# Replacing side chains on a minibinder for a Chryseobacterium protein

Our target is a response regulator receiver domain-containing protein from Chryseobacterium.

Target sequence: MKKEYLNVILADDNEGNLILFKNILQEFKVQVKVKTFCNGKDLMTYLNENIVVPEVVFLNYYLPLKNSMECLSEIKSDQKFDPMTIIVFNEDLSYEQEEEAFVTGANVIMKTPDNYRDMKKSITDIISITWQYHTSGLNKNNFIMKV

Starting minibinder: MRIRRVAENEYEIEFDGRTYRLTIDEYGKMNLEHEGLNSVEVALIESLAAQYIREGDNVVISEEEVEEYLRLLRERAERQERRRRRR

Modelled complex:
Amino acid sequence: MKKEYLNVILADDNEGNLILFKNILQEFKVQVKVKTFCNGKDLMTYLNENIVVPEVVFLNYYLPLKNSMECLSEIKSDQKFDPMTIIVFNEDLSYEQEEEAFVTGANVIMKTPDNYRDMKKSITDIISITWQYHTSGLNKNNFIMKV
Amino acid sequence: MRIRRVAENEYEIEFDGRTYRLTIDEYGKMNLEHEGLNSVEVALIESLAAQYIREGDNVVISEEEVEEYLRLLRERAERQERRRRRR
Repeated sequence: MKKEYLNVILADDNEGNLILFKNILQEFKVQVKVKTFCNGKDLMTYLNENIVVPEVVFLNYYLPLKNSMECLSEIKSDQKFDPMTIIVFNEDLSYEQEEEAFVTGANVIMKTPDNYRDMKKSITDIISITWQYHTSGLNKNNFIMKV
Repeated sequence: MRIRRVAENEYEIEFDGRTYRLTIDEYGKMNLEHEGLNSVEVALIESLAAQYIREGDNVVISEEEVEEYLRLLRERAERQERRRRRR
């Protein structure tokens, strides 16, 4: 039987964001398993030591200990992570920060909405696209998109 | 660039004086006929299509926006190539 769930990583040091994202992700009809990290060091340790590669990574632009752009660069240096869809998000990203994230390797920039309804819509769209690619057995996400 | 819907889940893309066929399957996977396009140009068309096919059946994307996306995708490709050369 084929697996019917996505492994999702959320990296954010804001406890409120962690709770909010997990609640939204748990509302999906598609089974989603969420693992959270509150700093870039623990995130990268997990990714490097784990044999199973997650399908989706939500990466807050600001992370302590190892910043998000350092994490992203390391991820893109290793071919085993190529199937992952990387979303960089924050409430307030400058044009230059968005460009740096895309150039470094992010697939999606999400300007975090200030209300639950829009946030759920944005996250739902991202997960739906990722789920479709993953269930087809191939993830060739070379695209860039702003949400 | 122009993106025009020609059938359910089927689009024609006018880019740089040529026309390309793009199809989207039930699961959202884009399949672009890309003979004559390099990998950056494929990523460009797929990125803009993903963003704009919801805007209407016939969408014109400004030359300025196309050039901006192209620049970003070229810079990303160059950085990735430098990263991978050490392997």

Every structure and outcome here is computed from models of the interface, rather than measured.

## Glu26→Tyr/Glu68→Lys/Leu73→Phe

If we make Glu26→Tyr/Glu68→Lys/Leu73→Phe, the variant is predicted to roughly match the starting design, which remains our running best. On binder helix 2, Phe73 reaches beyond the target's Ile144 to Phe102 and Asn142. Lys68 removes a negative charge near the target's Glu99 but loses a hydrogen bond to its Tyr95, so gains and losses may cancel. Loop position 26 makes no lasting contact either way.

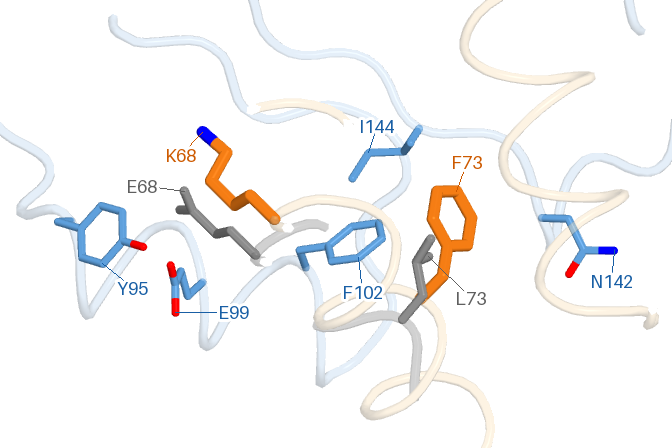
Leu73→Phe/Glu68→Lys, with old side chains gray, new ones orange, and target residues including Tyr95, Glu99 and Ile144 blue. Here and below, any dashes link polar atoms that lie close in one sampled model; the text goes by what most predictions agree on, which may be fewer bonds.

## Glu68→Tyr/Glu75→Ala/Arg76→Tyr

Our note on Glu68→Tyr/Glu75→Ala/Arg76→Tyr reads: far weaker predicted binding. In helix 2, Glu75 and Arg76 originally lie against the target's Val103, and Arg76 hydrogen-bonds to the target backbone at Ala106 and Asn142. The variant cannot be placed reliably, so losing these contacts is only a possible explanation.

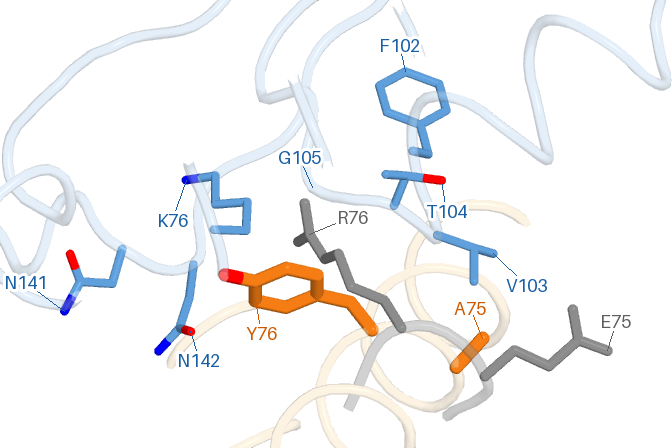
Arg76→Tyr/Glu75→Ala near the target's Val103, Gly105 and Asn142.

## Arg76→Lys/Arg84→Gln

With Arg76→Lys/Arg84→Gln, predicted binding falls below the running best. The binder's new lysine still bonds to the target backbone but leaves Val103, while binder Gln84 gives up a salt bridge to the target's Asp82. Either loss on helix 2 could matter.

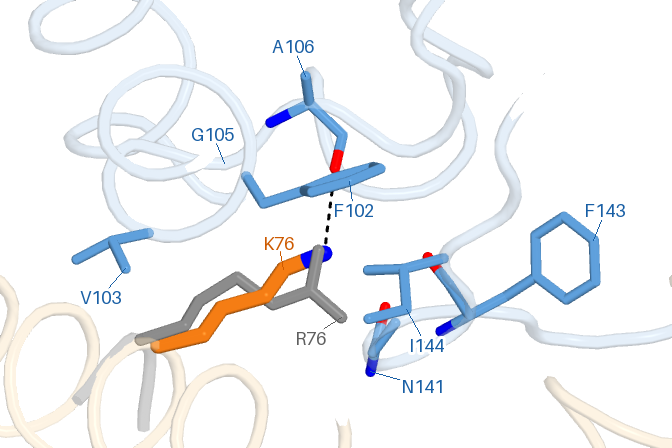
Arg76→Lys among the target's Val103, Gly105, Ala106 and Phe143.

## Met30→Ile/Glu46→Phe/Glu68→Arg

If Met30→Ile/Glu46→Phe/Glu68→Arg goes ahead, we expect it to outperform the running best, and we carry all three forward. Binder Arg68 turns a likely repulsion from the target's Glu99 into a salt bridge. On helix 1, Phe46 meets the target's Leu138, a hydrophobic contact that glutamate lacks, while Ile30 on strand 4 only grazes the target. The credit may be shared.

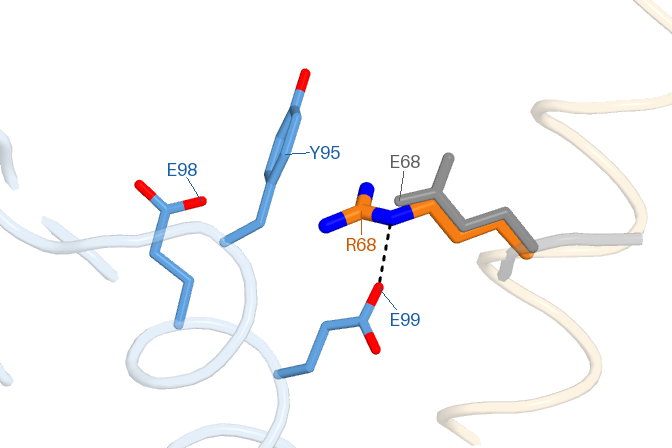
Glu68→Arg beside the target's Tyr95, Glu98 and Glu99.

## Ala50→Leu

The verdict on Ala50→Leu is stronger predicted binding, so it joins the running best. On helix 1, alanine touches the target's Met145, whereas leucine rests against its Tyr133 and Phe143. The larger hydrophobic side chain plausibly fills space beside those rings.

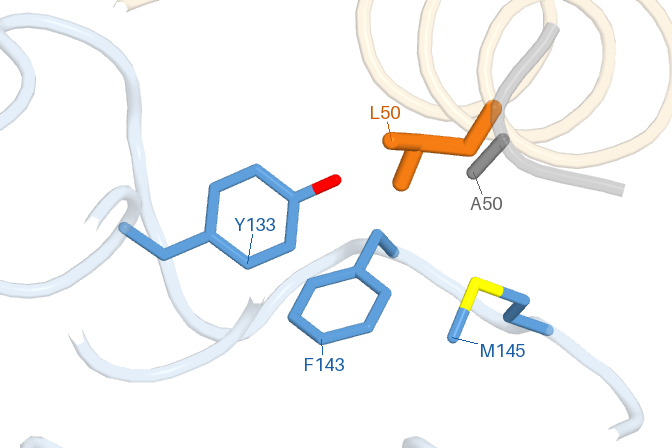
Ala50→Leu with the target's Tyr133, Phe143 and Met145.

## Leu44→Ala/Arg54→Glu

With Leu44→Ala/Arg54→Glu, the binder is predicted to rank above the running best, and both helix 1 replacements stay. Position 44 has no persistent target contact before or after, and position 54 loses only a faint touch on the target's Ile129. Elsewhere, binder Arg68 gains packing and a hydrogen bond with the target's Tyr95, but the replaced residues' own contacts don't explain the improvement.

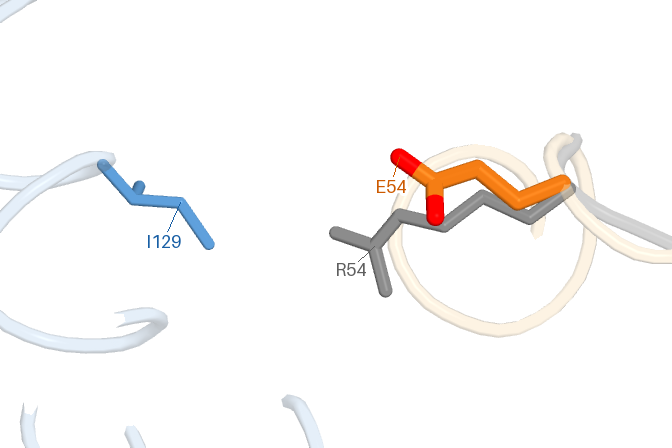
Arg54→Glu near the target's Ile129.

## Arg68→Lys

If we make Arg68→Lys, modelled binding stays about level, and we keep arginine. Lysine gives up the target's Tyr95 and only brushes Glu99. Perhaps a positive charge in this neighborhood matters more than arginine's particular bonds.

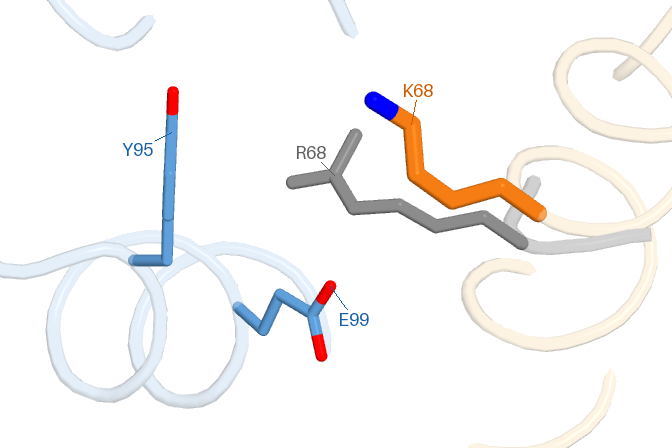
Arg68→Lys beside the target's Tyr95 and Glu99.

## Ile30→Tyr/Phe46→Tyr

For Ile30→Tyr/Phe46→Tyr, the prediction is weaker binding. Both new residues form hydrogen bonds with the target's Gln132. However, binder positions 46 and 50 lose the target's Phe143, and binder Gln51 loses its bond to the target's Lys146 backbone. The new contacts seem to displace more useful ones.

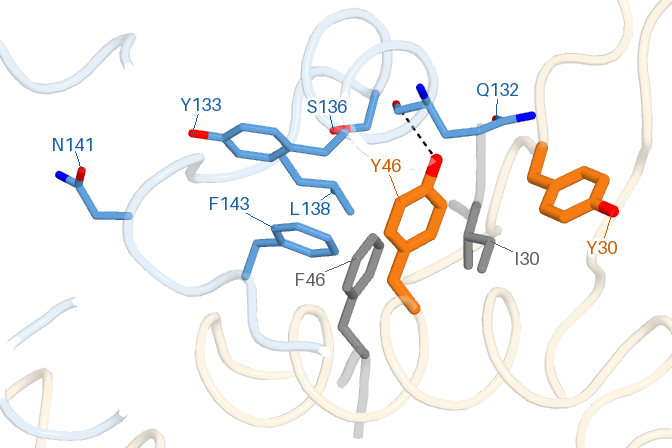
Ile30→Tyr/Phe46→Tyr near the target's Gln132, Tyr133, Leu138 and Phe143.

## Gln51→Asn

With Gln51→Asn, the binder is expected to rank below the running best. This helix 1 residue still bonds to the target backbone at Lys146, and adds a bond at Ile144, but its packing shifts from Lys146 to Met145. Glutamine's longer reach may fit better, though the contacts leave the cause unclear.

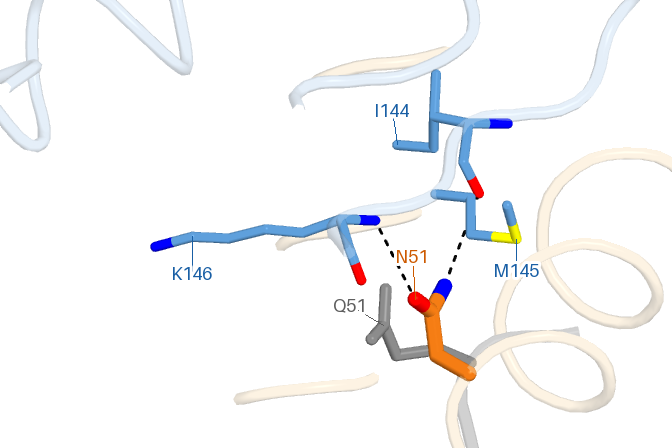
Gln51→Asn along the target's Ile144, Met145 and Lys146.

## Arg68→Asn/Leu73→Ala/Arg83→Glu

If Arg68→Asn/Leu73→Ala/Arg83→Glu goes ahead, the running best remains by far the better predicted binder. Helix 2 loosens along its length: Asn68 loses the salt bridge to the target's Glu99, Ala73 scarcely reaches its Ile144, and Glu83 lets go of its Lys76 and Thr104. We can't single out one cause.

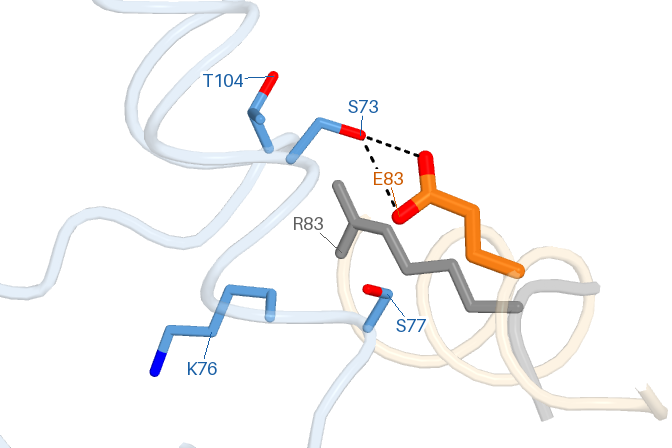
Arg83→Glu near the target's Ser73, Lys76, Ser77 and Thr104.

## Ala43→Lys/Arg76→Gln

We mark Ala43→Lys/Arg76→Gln as weakening predicted binding. On helix 1, either residue at 43 lies against the target's Asn142. Binder Gln76 keeps the target's Val103 but trades arginine's backbone bonds at Ala106, Asn142 and Phe143 for a bond at Phe102. The shorter, neutral side chain probably cannot span both target segments.

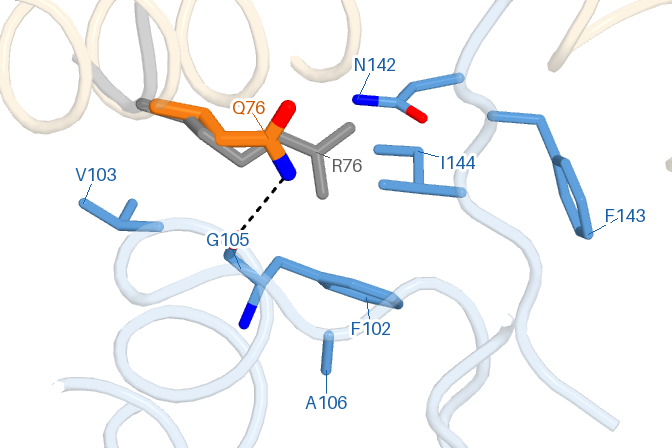
Arg76→Gln among the target's Phe102, Val103, Ala106, Asn142 and Phe143.

## Tyr69→Arg

With Tyr69→Arg, computed binding drops far below the running best. Tyrosine on helix 2 covers the target's Ile144, which arginine merely skims. Binder Ser47 and Gln51 also lose their bonds to the target backbone, suggesting that the ring helps seat both helices.

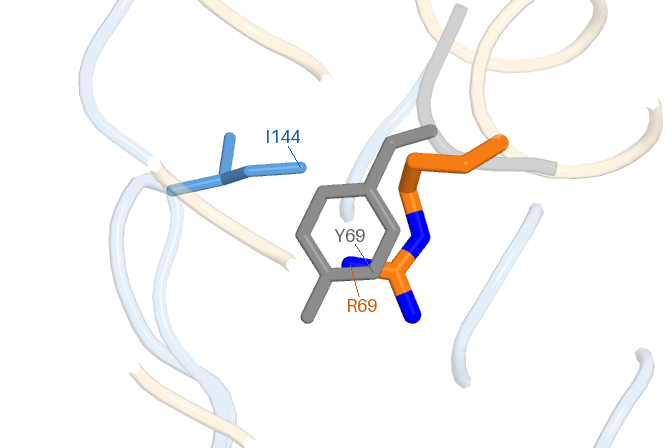
Tyr69→Arg next to the target's Ile144.

## Arg76→Phe

If we make Arg76→Phe, the running best is predicted to bind far better than the variant, which finds no dependable position on the target. Phenylalanine's side chain cannot donate the hydrogen bonds that arginine offers the target backbone, a likely reason. This time, binder position 76 alone accounts for the drop.

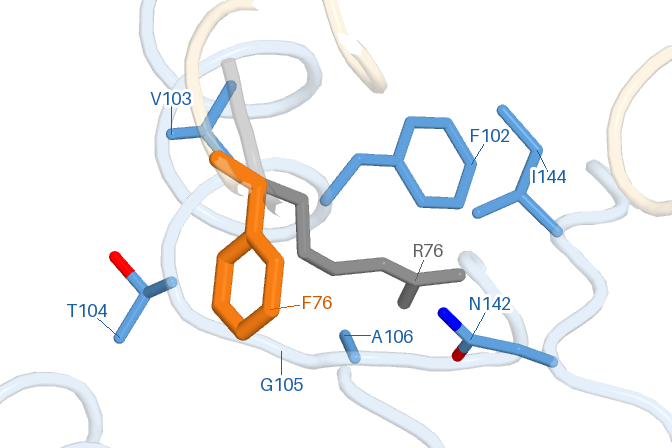
Arg76→Phe, laid onto the earlier design's pose, near the target's Val103, Gly105, Ala106 and Asn142.

## Arg68→Tyr

Our note on Arg68→Tyr reads: weaker modelled binding. Tyrosine touches and hydrogen-bonds to the target's Glu99, but the salt bridge and the contacts with its Tyr95 disappear. Since lysine is tolerated here, the missing charge is a reasonable suspect.

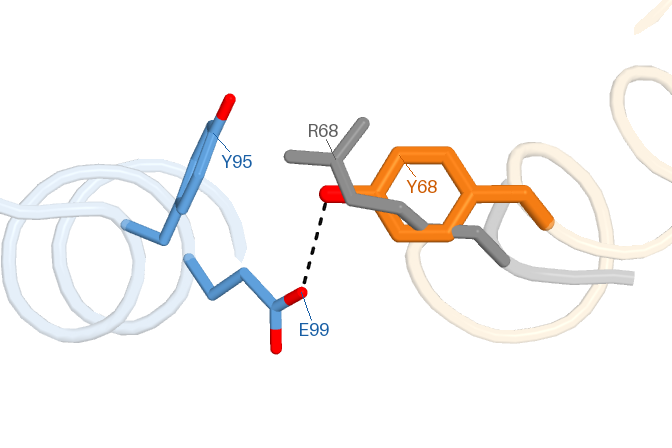
Arg68→Tyr beside the target's Tyr95 and Glu99.

## Phe46→Thr/Gln51→Tyr/Arg83→Ser

With Phe46→Thr/Gln51→Tyr/Arg83→Ser, the binder is predicted to trail the running best by a wide margin. Small Thr46 loses the target's Tyr133 and Phe143, bulky Tyr51 loses the bond to its Lys146 backbone, and short Ser83 no longer reaches its Thr104. Each may contribute.

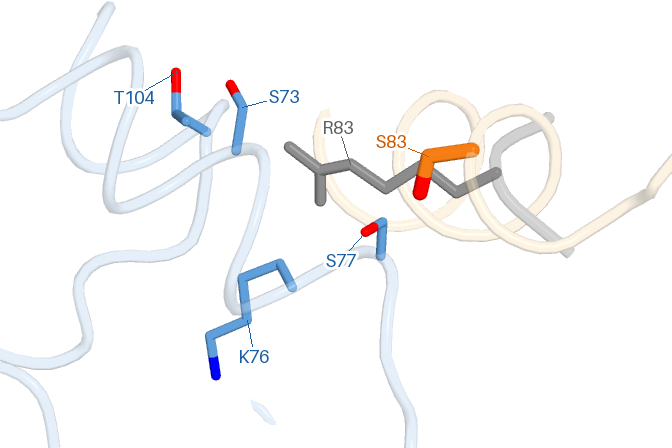
Arg83→Ser near the target's Ser73, Lys76, Ser77 and Thr104.

## Leu50→Met

If Leu50→Met goes ahead, we expect about the same binding as the running best, so leucine stays. Methionine leans on the target's Ile129 instead of Phe143, apparently exchanging one hydrophobic contact for a comparable one.

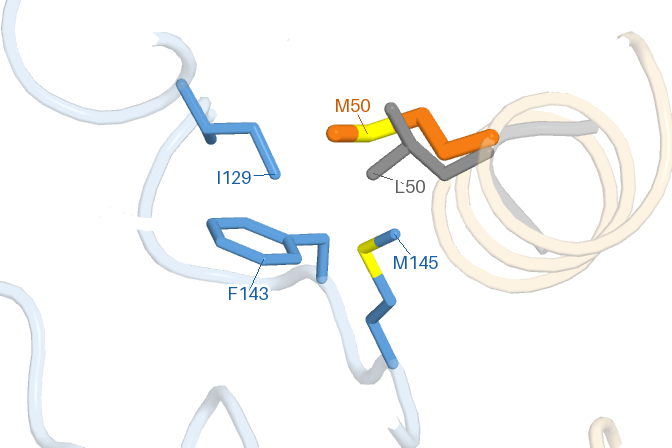
Leu50→Met with the target's Ile129, Phe143 and Met145.

## Ile30→Val/Arg79→Asn

The verdict on Ile30→Val/Arg79→Asn is poorer predicted binding. Binder position 30 stays marginal. On helix 2, Asn79 bonds to the target's Val103 backbone but forfeits arginine's salt bridge to Glu100 and hydrogen bond to Thr104. Binder Arg76 also rearranges its bonds. Position 79 looks the likelier cause, though it isn't tested alone.

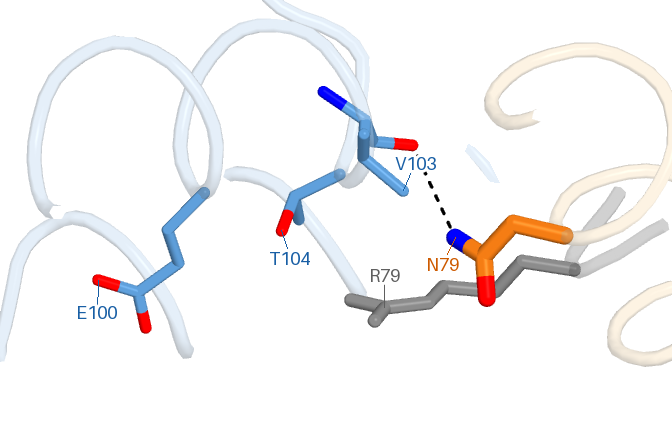
Arg79→Asn beside the target's Glu100, Val103 and Thr104.

## Lys29→Ser/Leu72→Asn

With Lys29→Ser/Leu72→Asn, expected binding lies far below the running best, and the complex has no trustworthy arrangement. Beforehand, Lys29 on strand 4 lies across the target's Tyr133 and Leu138, and Leu72 on helix 2 meets its Glu99 and Ile144. Small polar side chains probably cannot supply that packing.

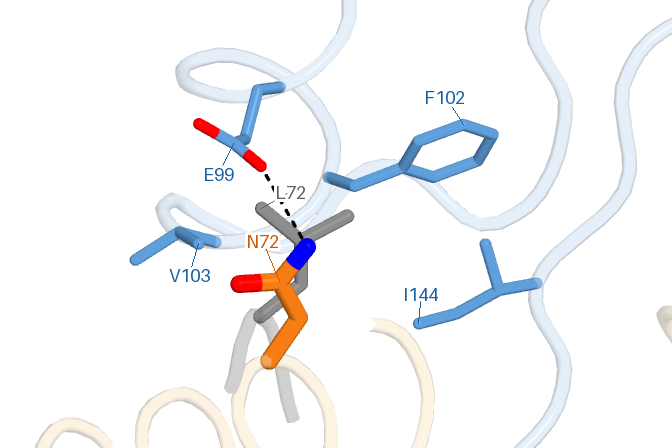
Leu72→Asn near the target's Glu99, Phe102, Val103 and Ile144.

## Lys29→Arg/Leu72→His

If we make Lys29→Arg/Leu72→His, the running best stays far ahead in predicted binding, and the variant's placement is again uncertain. Binder position 29 remains long and positive here, so suspicion falls on losing hydrophobic Leu72, although neither variant isolates it.

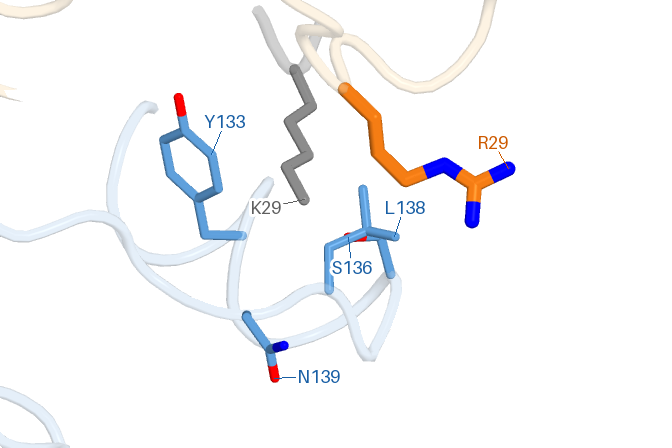
Lys29→Arg, laid onto the earlier design's pose, near the target's Tyr133, Ser136, Leu138 and Asn139.

## Met30→Ile/Leu44→Ala/Glu46→Phe/Ala50→Leu/Arg54→Glu/Glu68→Arg

Our overall best carries these six replacements. It is predicted to bind far better than the start, with a confidently modelled interface.

Final sequence: MRIRRVAENEYEIEFDGRTYRLTIDEYGKINLEHEGLNSVEVAAIFSLALQYIEEGDNVVISEEEVERYLRLLRERAERQERRRRRR

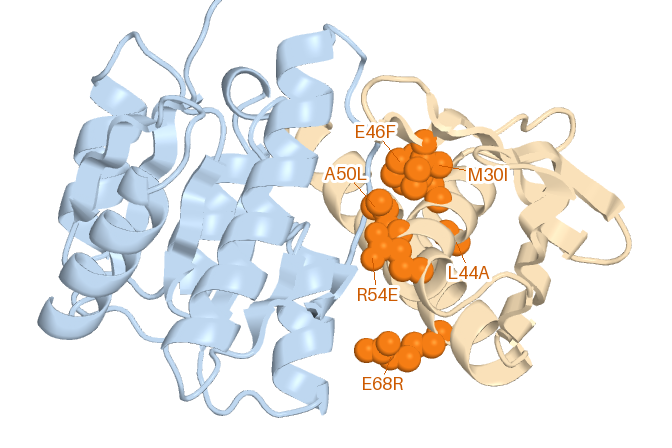
The whole final complex, with the target pale blue, the binder pale orange and side chains that differ from the start as orange spheres.

So what does this target want? The predictions favor hydrophobic cover for its Ile144, supplied by binder Tyr69, Leu72 and Leu73. Alongside, they favor arginine at binder position 76, long enough to cross the target's Val103 and donate hydrogen bonds to separate stretches of backbone. Every variant that replaces this arginine fares worse.

Further along helix 2, they favor long, positive side chains: arginine or lysine at 68 near the target's Glu99, Arg79 at its Glu100, and Arg83 at its Thr104 backbone, though evidence for the last two comes from combined replacements. On helix 1, they favor Phe46 against the target's Tyr133 and Phe143, leucine or methionine at 50, and Gln51 reaching the target's Lys146. Binder Ser47 and Arg71 also make polar contacts but go untested, and the value of binder Lys29's packing is unresolved.

The predictions argue against an aromatic ring at binder position 76, a charge at 69, tyrosine at 68 and, less certainly, a polar residue at 72. They also caution against gaining hydrogen bonds at the expense of existing packing.